The target is a DUF6894 family protein from Bradyrhizobium.

Target sequence: MTRYYFDLIGEVPARDFLGHECSSEMEAREHASFIAHRIGNEHPHFVKPGNQIAVREEGGDAFYQAPIALTSRSGHH

Starting antibody Fv, with residues tagged VH or VL and numbered sequentially along each chain: VH: EVKLVESGGGLVQPGGSLSLSCAASGFTFSYYLMTWVRQPPGKALEWLALIQNELMGETTEYSASVKGRFTISRDNSQSILYLQMNALRAEDSATYYCTRDGQTDYTDGYWGQGTTLTVSS VL: DIQMTQSPASLSVSVGETVTITCRATKNVENDLAWYQQKQGRSPQLLVYAASNLADGVPSRFSGSGSGTQFSLRINSLQSEDFGNYYCQHNQNAPLTFGGGTKLEIK

Backbone model:
Amino acid sequence: MTRYYFDLIGEVPARDFLGHECSSEMEAREHASFIAHRIGNEHPHFVKPGNQIAVREEGGDAFYQAPIALTSRSGHH
Amino acid sequence: EVKLVESGGGLVQPGGSLSLSCAASGFTFSYYLMTWVRQPPGKALEWLALIQNELMGETTEYSASVKGRFTISRDNSQSILYLQMNALRAEDSATYYCTRDGQTDYTDGYWGQGTTLTVSS
Amino acid sequence: DIQMTQSPASLSVSVGETVTITCRATKNVENDLAWYQQKQGRSPQLLVYAASNLADGVPSRFSGSGSGTQFSLRINSLQSEDFGNYYCQHNQNAPLTFGGGTKLEIK
Repeated sequence: MTRYYFDLIGEVPARDFLGHECSSEMEAREHASFIAHRIGNEHPHFVKPGNQIAVREEGGDAFYQAPIALTSRSGHH
Repeated sequence: EVKLVESGGGLVQPGGSLSLSCAASGFTFSYYLMTWVRQPPGKALEWLALIQNELMGETTEYSASVKGRFTISRDNSQSILYLQMNALRAEDSATYYCTRDGQTDYTDGYWGQGTTLTVSS
Repeated sequence: DIQMTQSPASLSVSVGETVTITCRATKNVENDLAWYQQKQGRSPQLLVYAASNLADGVPSRFSGSGSGTQFSLRINSLQSEDFGNYYCQHNQNAPLTFGGGTKLEIK
């Protein structure tokens, strides 16, 4: 398990000081998408290209960004 | 102008409770992570707690010294930050500051003037 | 948790001297380090953010340097208004701990 941090980037930036334990980088990317969709669904005004969740390890640079987005019901198939 | 005004400090007995508030103005309060920091007389600054902005779910974290006894909360409609303090001890005597954390790398550094808590018999 | 060790604890110097205050983190905090000045009876004020960037309105005689675990605040040509307490604080992750402070006394 490695602790990853999920920072909000864009017009209302917010640093993640708590982090989340993930067993892999893939799990961390999935968690970033979960956060990004939660924000997009709850606050649709922030679904814009520059608003993203950036993923980093403790003491590291961001290595992945998930754009703030709505959860698509029709995204299957 | 950004303004933070703490209130609610006073004298309490050990084991007592007190609630602090911080009135915020001059900025969109719900966009900012907010913190409480305290300073006992003649001693160093001590970070106590944070509460995340609305977009990030208003998650909270506490220093070990107050976890389980203190609760940070916010009312975004009134732009007020709170600190509920229970099971107070003499070592909790301090000036308490509310602070706004910068949205990018501490660029703002805004602090209130502080409110003083004294815990004694 | 990341602890911040600040030194010296106090310093007595004359106007016009150059002083350096240091801060050491127990873990890598990259450049996530701020310096605050607190004059007696006042709230802390931000001097330096992200290790080396001066906050607005801070005189250029102040400078911050370092990264990782070792940081310094330097004050060139000390002025009488510079006396007071100085604190470092990291913001890598919670808890956002402060250093123990440095009391700067002007002789």

All structures and binding changes here are computed predictions, not measurements.

## Design 1

Problem: VH Y31 rests against target V12 and F46, while VL N93 packs against and hydrogen-bonds to target Y5. Do VH Y31R and VL N93P strengthen or weaken the predicted complex?

Solution: They weaken it greatly in the model. Arginine loses F46 and proline loses the Y5 hydrogen bond; either could matter. The starting design remains the incumbent.

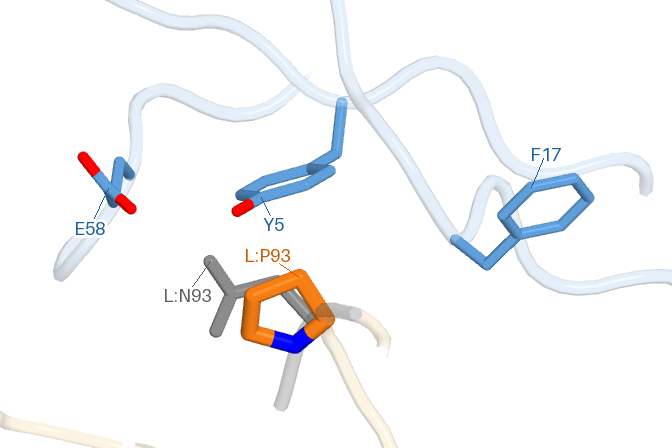
VL N93P near target Y5, F17 and E58, with the old side chain gray, the new orange and target residues blue. Only one of the repeated predictions is pictured each time, with dashes for its possible hydrogen bonds; a bond that most other predictions lack is treated as absent in the text.

## Design 2

Problem: Beside VL N93, VL A94 touches target F17 and pairs with its backbone. A colleague expects VL N93D with A94S to bind more poorly. Is that so?

Solution: Yes, predicted binding is far poorer, with no reliable pose. Repulsion between aspartate and nearby target E58 is one possibility.

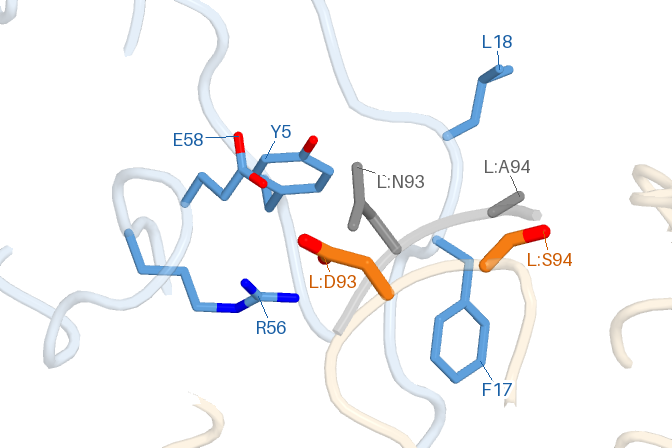
VL N93D and A94S near target Y5, F17 and E58.

## Design 3

Problem: VH E54 leans on target H43, and VL A94 on F17. What is the predicted effect of VH E54T with VL A94I?

Solution: Negative. Isoleucine keeps the backbone bond and adds target L18, but threonine, perhaps too short, only grazes H43.

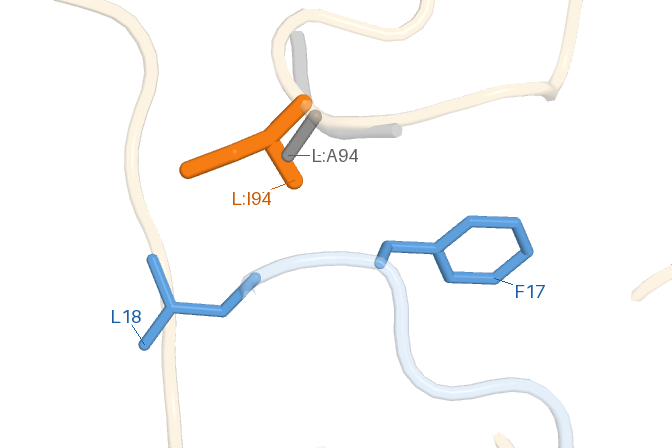
VL A94I beside target F17 and L18.

## Design 4

Problem: VH Q52 hydrogen-bonds to the backbone of target R15. Characterise the effect of VH Q52D.

Solution: Very unfavourable: predicted binding suffers, and no dependable pose emerges. Aspartate is shorter and cannot donate a hydrogen bond, so it probably cannot replace the amide.

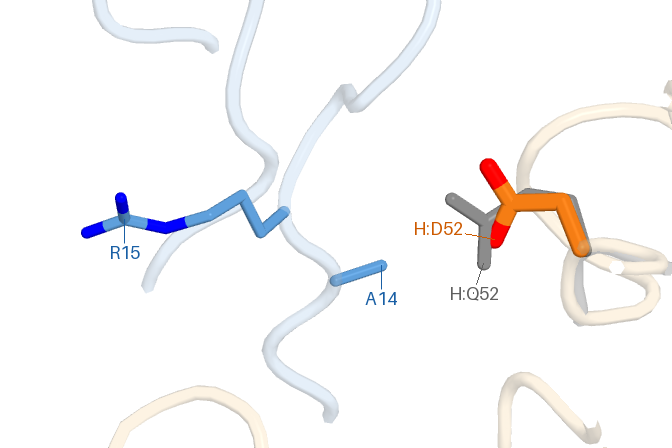
VH Q52D near target A14 and R15.

## Design 5

Problem: VL D32 forms a salt bridge with target R15, and VL N93 engages Y5. Do VL D32S and N93Y strengthen or weaken the complex?

Solution: Neither, in the model. Serine holds R15 by a hydrogen bond, while tyrosine touches Y5, F17 and E58 and bonds to the last. Gains may offset losses, and the incumbent stays.

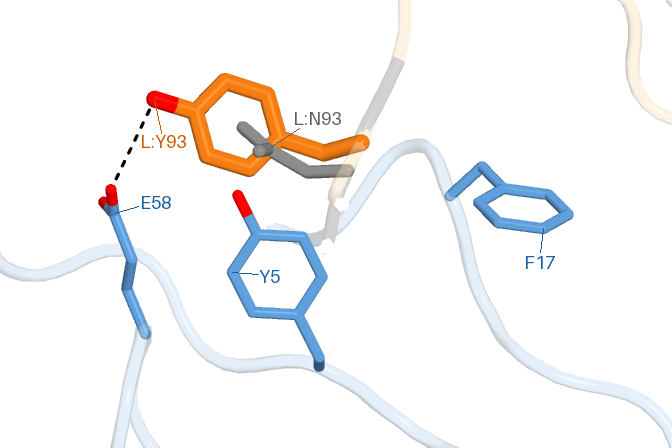
VL N93Y among target Y5, F17 and E58.

## Design 6

Problem: VH E54 touches target H43. VH L55 nestles among L8, V12, H43 and F46, its backbone bonded to R38. Would VH E54W with L55I bind more poorly, as my colleague suspects?

Solution: Yes, much more poorly by prediction. Tryptophan keeps H43, but isoleucine trades V12 for I39 and loses the R38 bond. Its earlier branch point may suit this pocket badly, though tryptophan could share the blame.

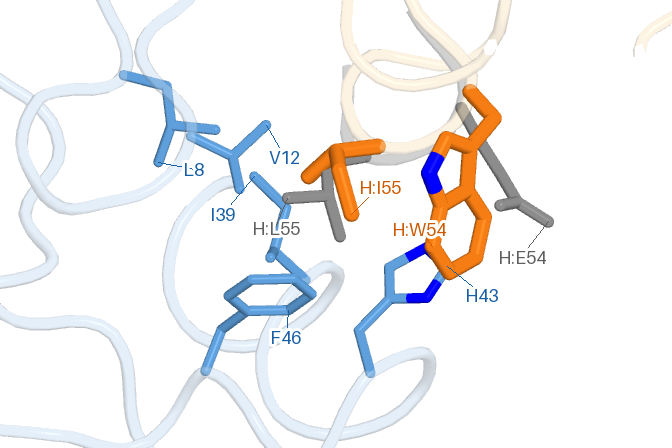
VH E54W and L55I with target L8, V12, I39, H43 and F46.

## Design 7

Problem: VH M56 contacts target L8, and VH G57 skims R38. What is the modelled effect of VH M56F with G57V?

Solution: Negative. Phenylalanine adds target A14 and D16, and valine still only skims R38, but VH L55 shifts from V12 to I39. The added bulk may displace this CDR-H2 loop.

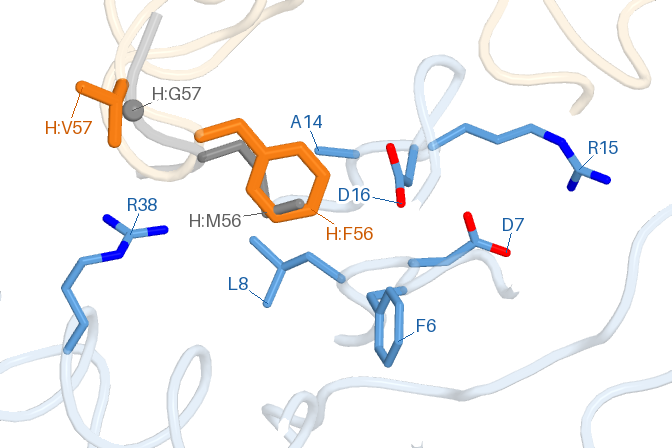
VH M56F and G57V near target L8, A14, D16 and R38.

## Design 8

Problem: VH L50 sits against target F17, and VH M56 against L8. How would you characterise VH L50M with M56W?

Solution: Strongly unfavourable for predicted binding, leaving no trustworthy pose. A rigid ring may fit position 56 worse than flexible methionine, although neither aromatic is tested alone.

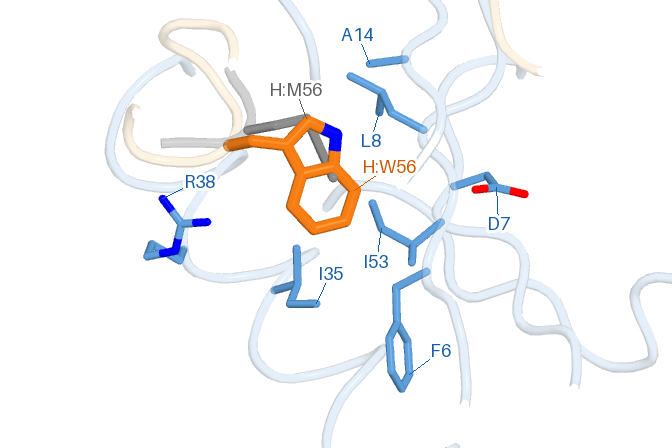
VH M56W near target L8, I35 and I53.

## Design 9

Problem: VH N53 brushes target V12 and A14, and VL L96 meets F17. Do VH N53M and VL L96V strengthen or weaken the complex?

Solution: They weaken it sharply in the prediction. Valine keeps F17 and methionine settles onto V12 and A14, but VH L55 loses V12 and its R38 bond. Methionine may be crowding its neighbour.

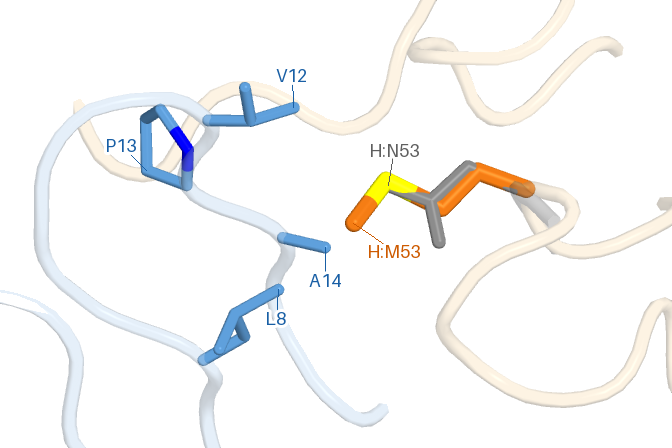
VH N53M beside target V12 and A14.

## Design 10

Problem: VH L33 and VL N91 both touch target F17. My colleague thinks VH L33Q with VL N91W binds more poorly. Do you agree?

Solution: No, it is predicted to bind more strongly, and both mutations enter the new incumbent. Both residues still touch F17, so the contacts leave the gain unexplained. Tryptophan's broad face plausibly suits that ring.

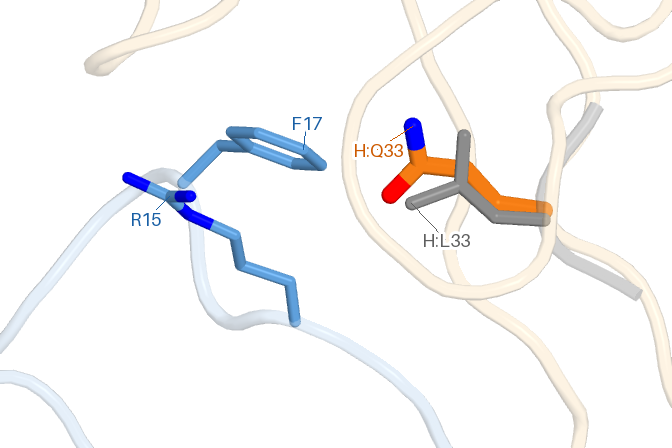
VH L33Q near target R15 and F17.

## Design 11

Problem: In the incumbent, VL Q92 hydrogen-bonds to target R15, and VL N93 to Y5 and E58. What is the predicted effect of VL Q92Y with N93L?

Solution: Neutral, so neither is kept. Leucine only packs against Y5, but tyrosine bonds to E58 and VL K27 gains a salt bridge there, perhaps compensating for the lost bonds.

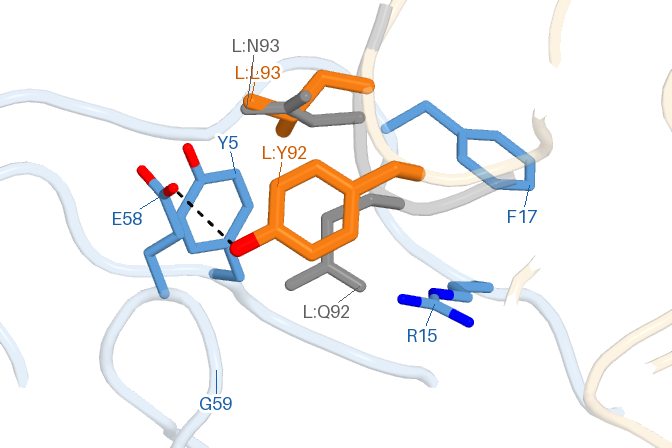
VL Q92Y and N93L near target Y5, R15 and E58.

## Design 12

Problem: VL A94 pairs backbone to backbone with target F17. Characterise VL A94S alone.

Solution: Neutral: predicted binding is essentially unaltered, and alanine stays. Serine preserves the backbone bond. This points toward VL N93D as the trouble in design 2, although the background differs.

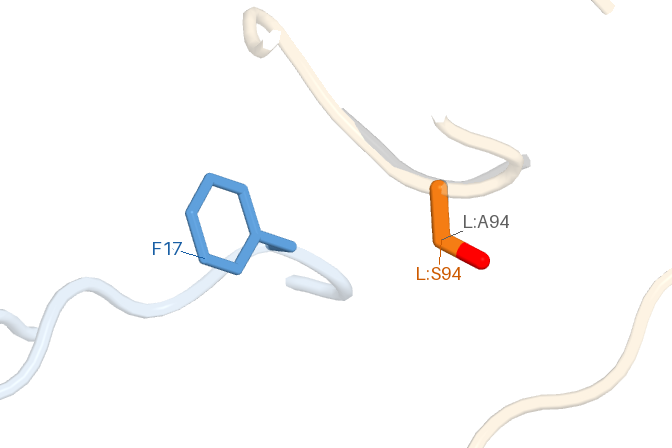
VL A94S beside target F17.

## Design 13

Problem: VL E30 lies against target G59, and VL L96 against F17. Do VL E30D and L96V strengthen or weaken the complex?

Solution: They weaken the modelled complex. Valine retains F17, but aspartate leaves G59 and sits near target D61, where like charges may repel. VH L50 also loses L18, and VL Q92 its backbone bond to R15.

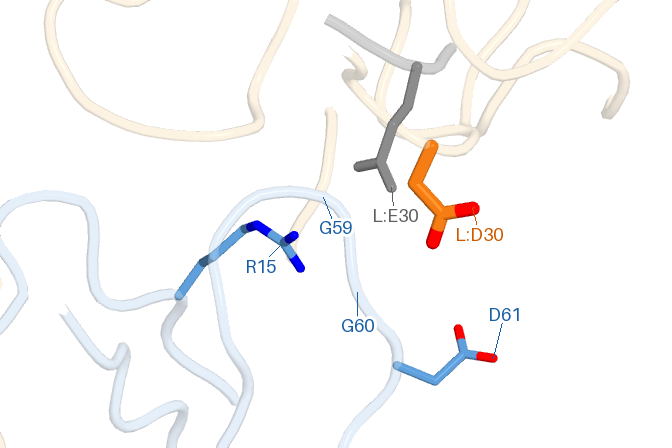
VL E30D near target G59, G60 and D61.

## Design 14

Problem: VH Q33 touches target F17, and VL N93 bonds to Y5 and E58. Is my colleague right that VH Q33L with VL N93H binds more poorly?

Solution: No, predicted binding improves, making this the incumbent. The restored leucine touches F17, while histidine packs against Y5 and E58 and bonds to E58. A polar ring and a nonpolar partner for F17 could each help, even though VL Q92 loses its R15 bonds.

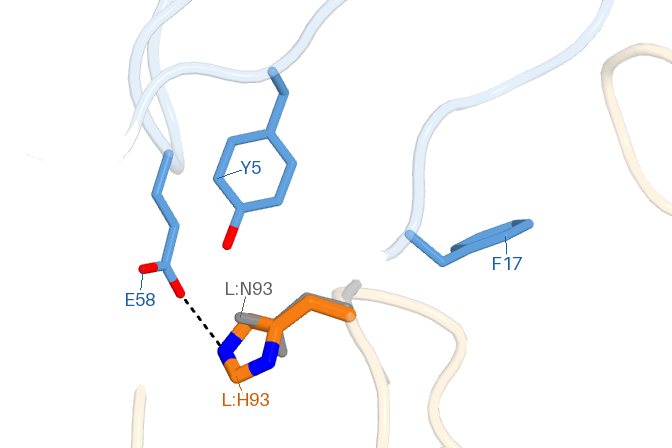
VL N93H among target Y5, F17 and E58.

## Design 15

Problem: VH Q52 bonds to the backbone of target R15, and VH Q103 rests on P13. What is the computed effect of VH Q52I with Q103F?

Solution: Strongly negative. Isoleucine finds L18 but forfeits the bond, phenylalanine hardly reaches P13, and VL L96 loses F17. Extra packing by VH M56 and T59 apparently cannot compensate. As in design 4, the amide at 52 seems important.

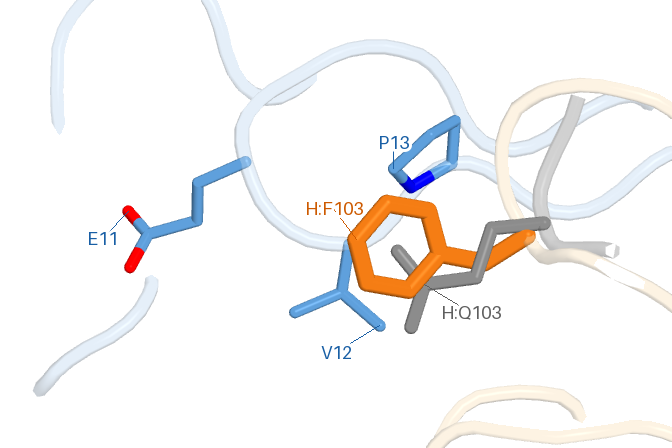
VH Q103F near target V12 and P13.

## Design 16

Problem: VH T59 makes only glancing contact with target L18. Characterise VH T59P.

Solution: Favourable: predicted binding improves, and proline is kept. It packs against L18, while VH M56 gains I53 and VL Q92 regains a bond to R15. The ring probably adds nonpolar contact and may steady CDR-H2.

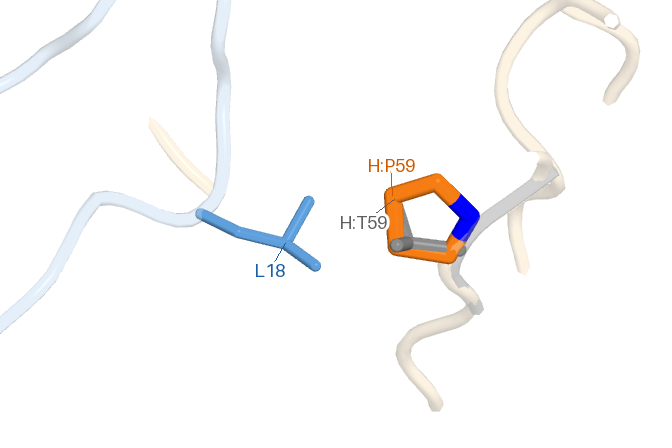
VH T59P beside target L18.

## What the predictions favour

Design 16 is the overall best, carrying VH T59P, VL N91W and VL N93H. It has a confidently modelled interface and is predicted to bind far better than the start.

Final sequence: VH: EVKLVESGGGLVQPGGSLSLSCAASGFTFSYYLMTWVRQPPGKALEWLALIQNELMGEPTEYSASVKGRFTISRDNSQSILYLQMNALRAEDSATYYCTRDGQTDYTDGYWGQGTTLTVSS VL: DIQMTQSPASLSVSVGETVTITCRATKNVENDLAWYQQKQGRSPQLLVYAASNLADGVPSRFSGSGSGTQFSLRINSLQSEDFGNYYCQHWQHAPLTFGGGTKLEIK

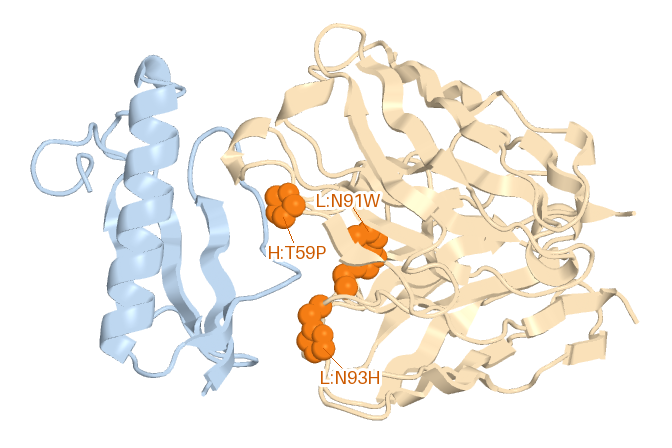
The final complex, with the target pale blue, the binder pale orange and changed side chains as orange spheres.

The predictions favour nonpolar cover for two target patches. F17 is met by VH L33, VL W91 and VL L96, and adjacent L18 by VH L50 and P59. The patch around L8, V12 and F46 takes aromatic VH Y31 and aliphatic VH L55 and M56.

Polar contacts complete the fit. VH Q52 supplies an amide for the R15 backbone, VL D32 an acid for its charge, and VL H93 a hydrogen-bonding ring by Y5 and E58. Small alanine or serine at VL 94 pairs with the F17 backbone.

The predictions discourage replacing VH Q52. More tentatively, since these mutations come in pairs, they disfavour extra bulk at VH 53 to 57, shorter side chains at VH 54 or VL 96, and aspartate at VL 30 or 93, near the target's acidic E58 and D61.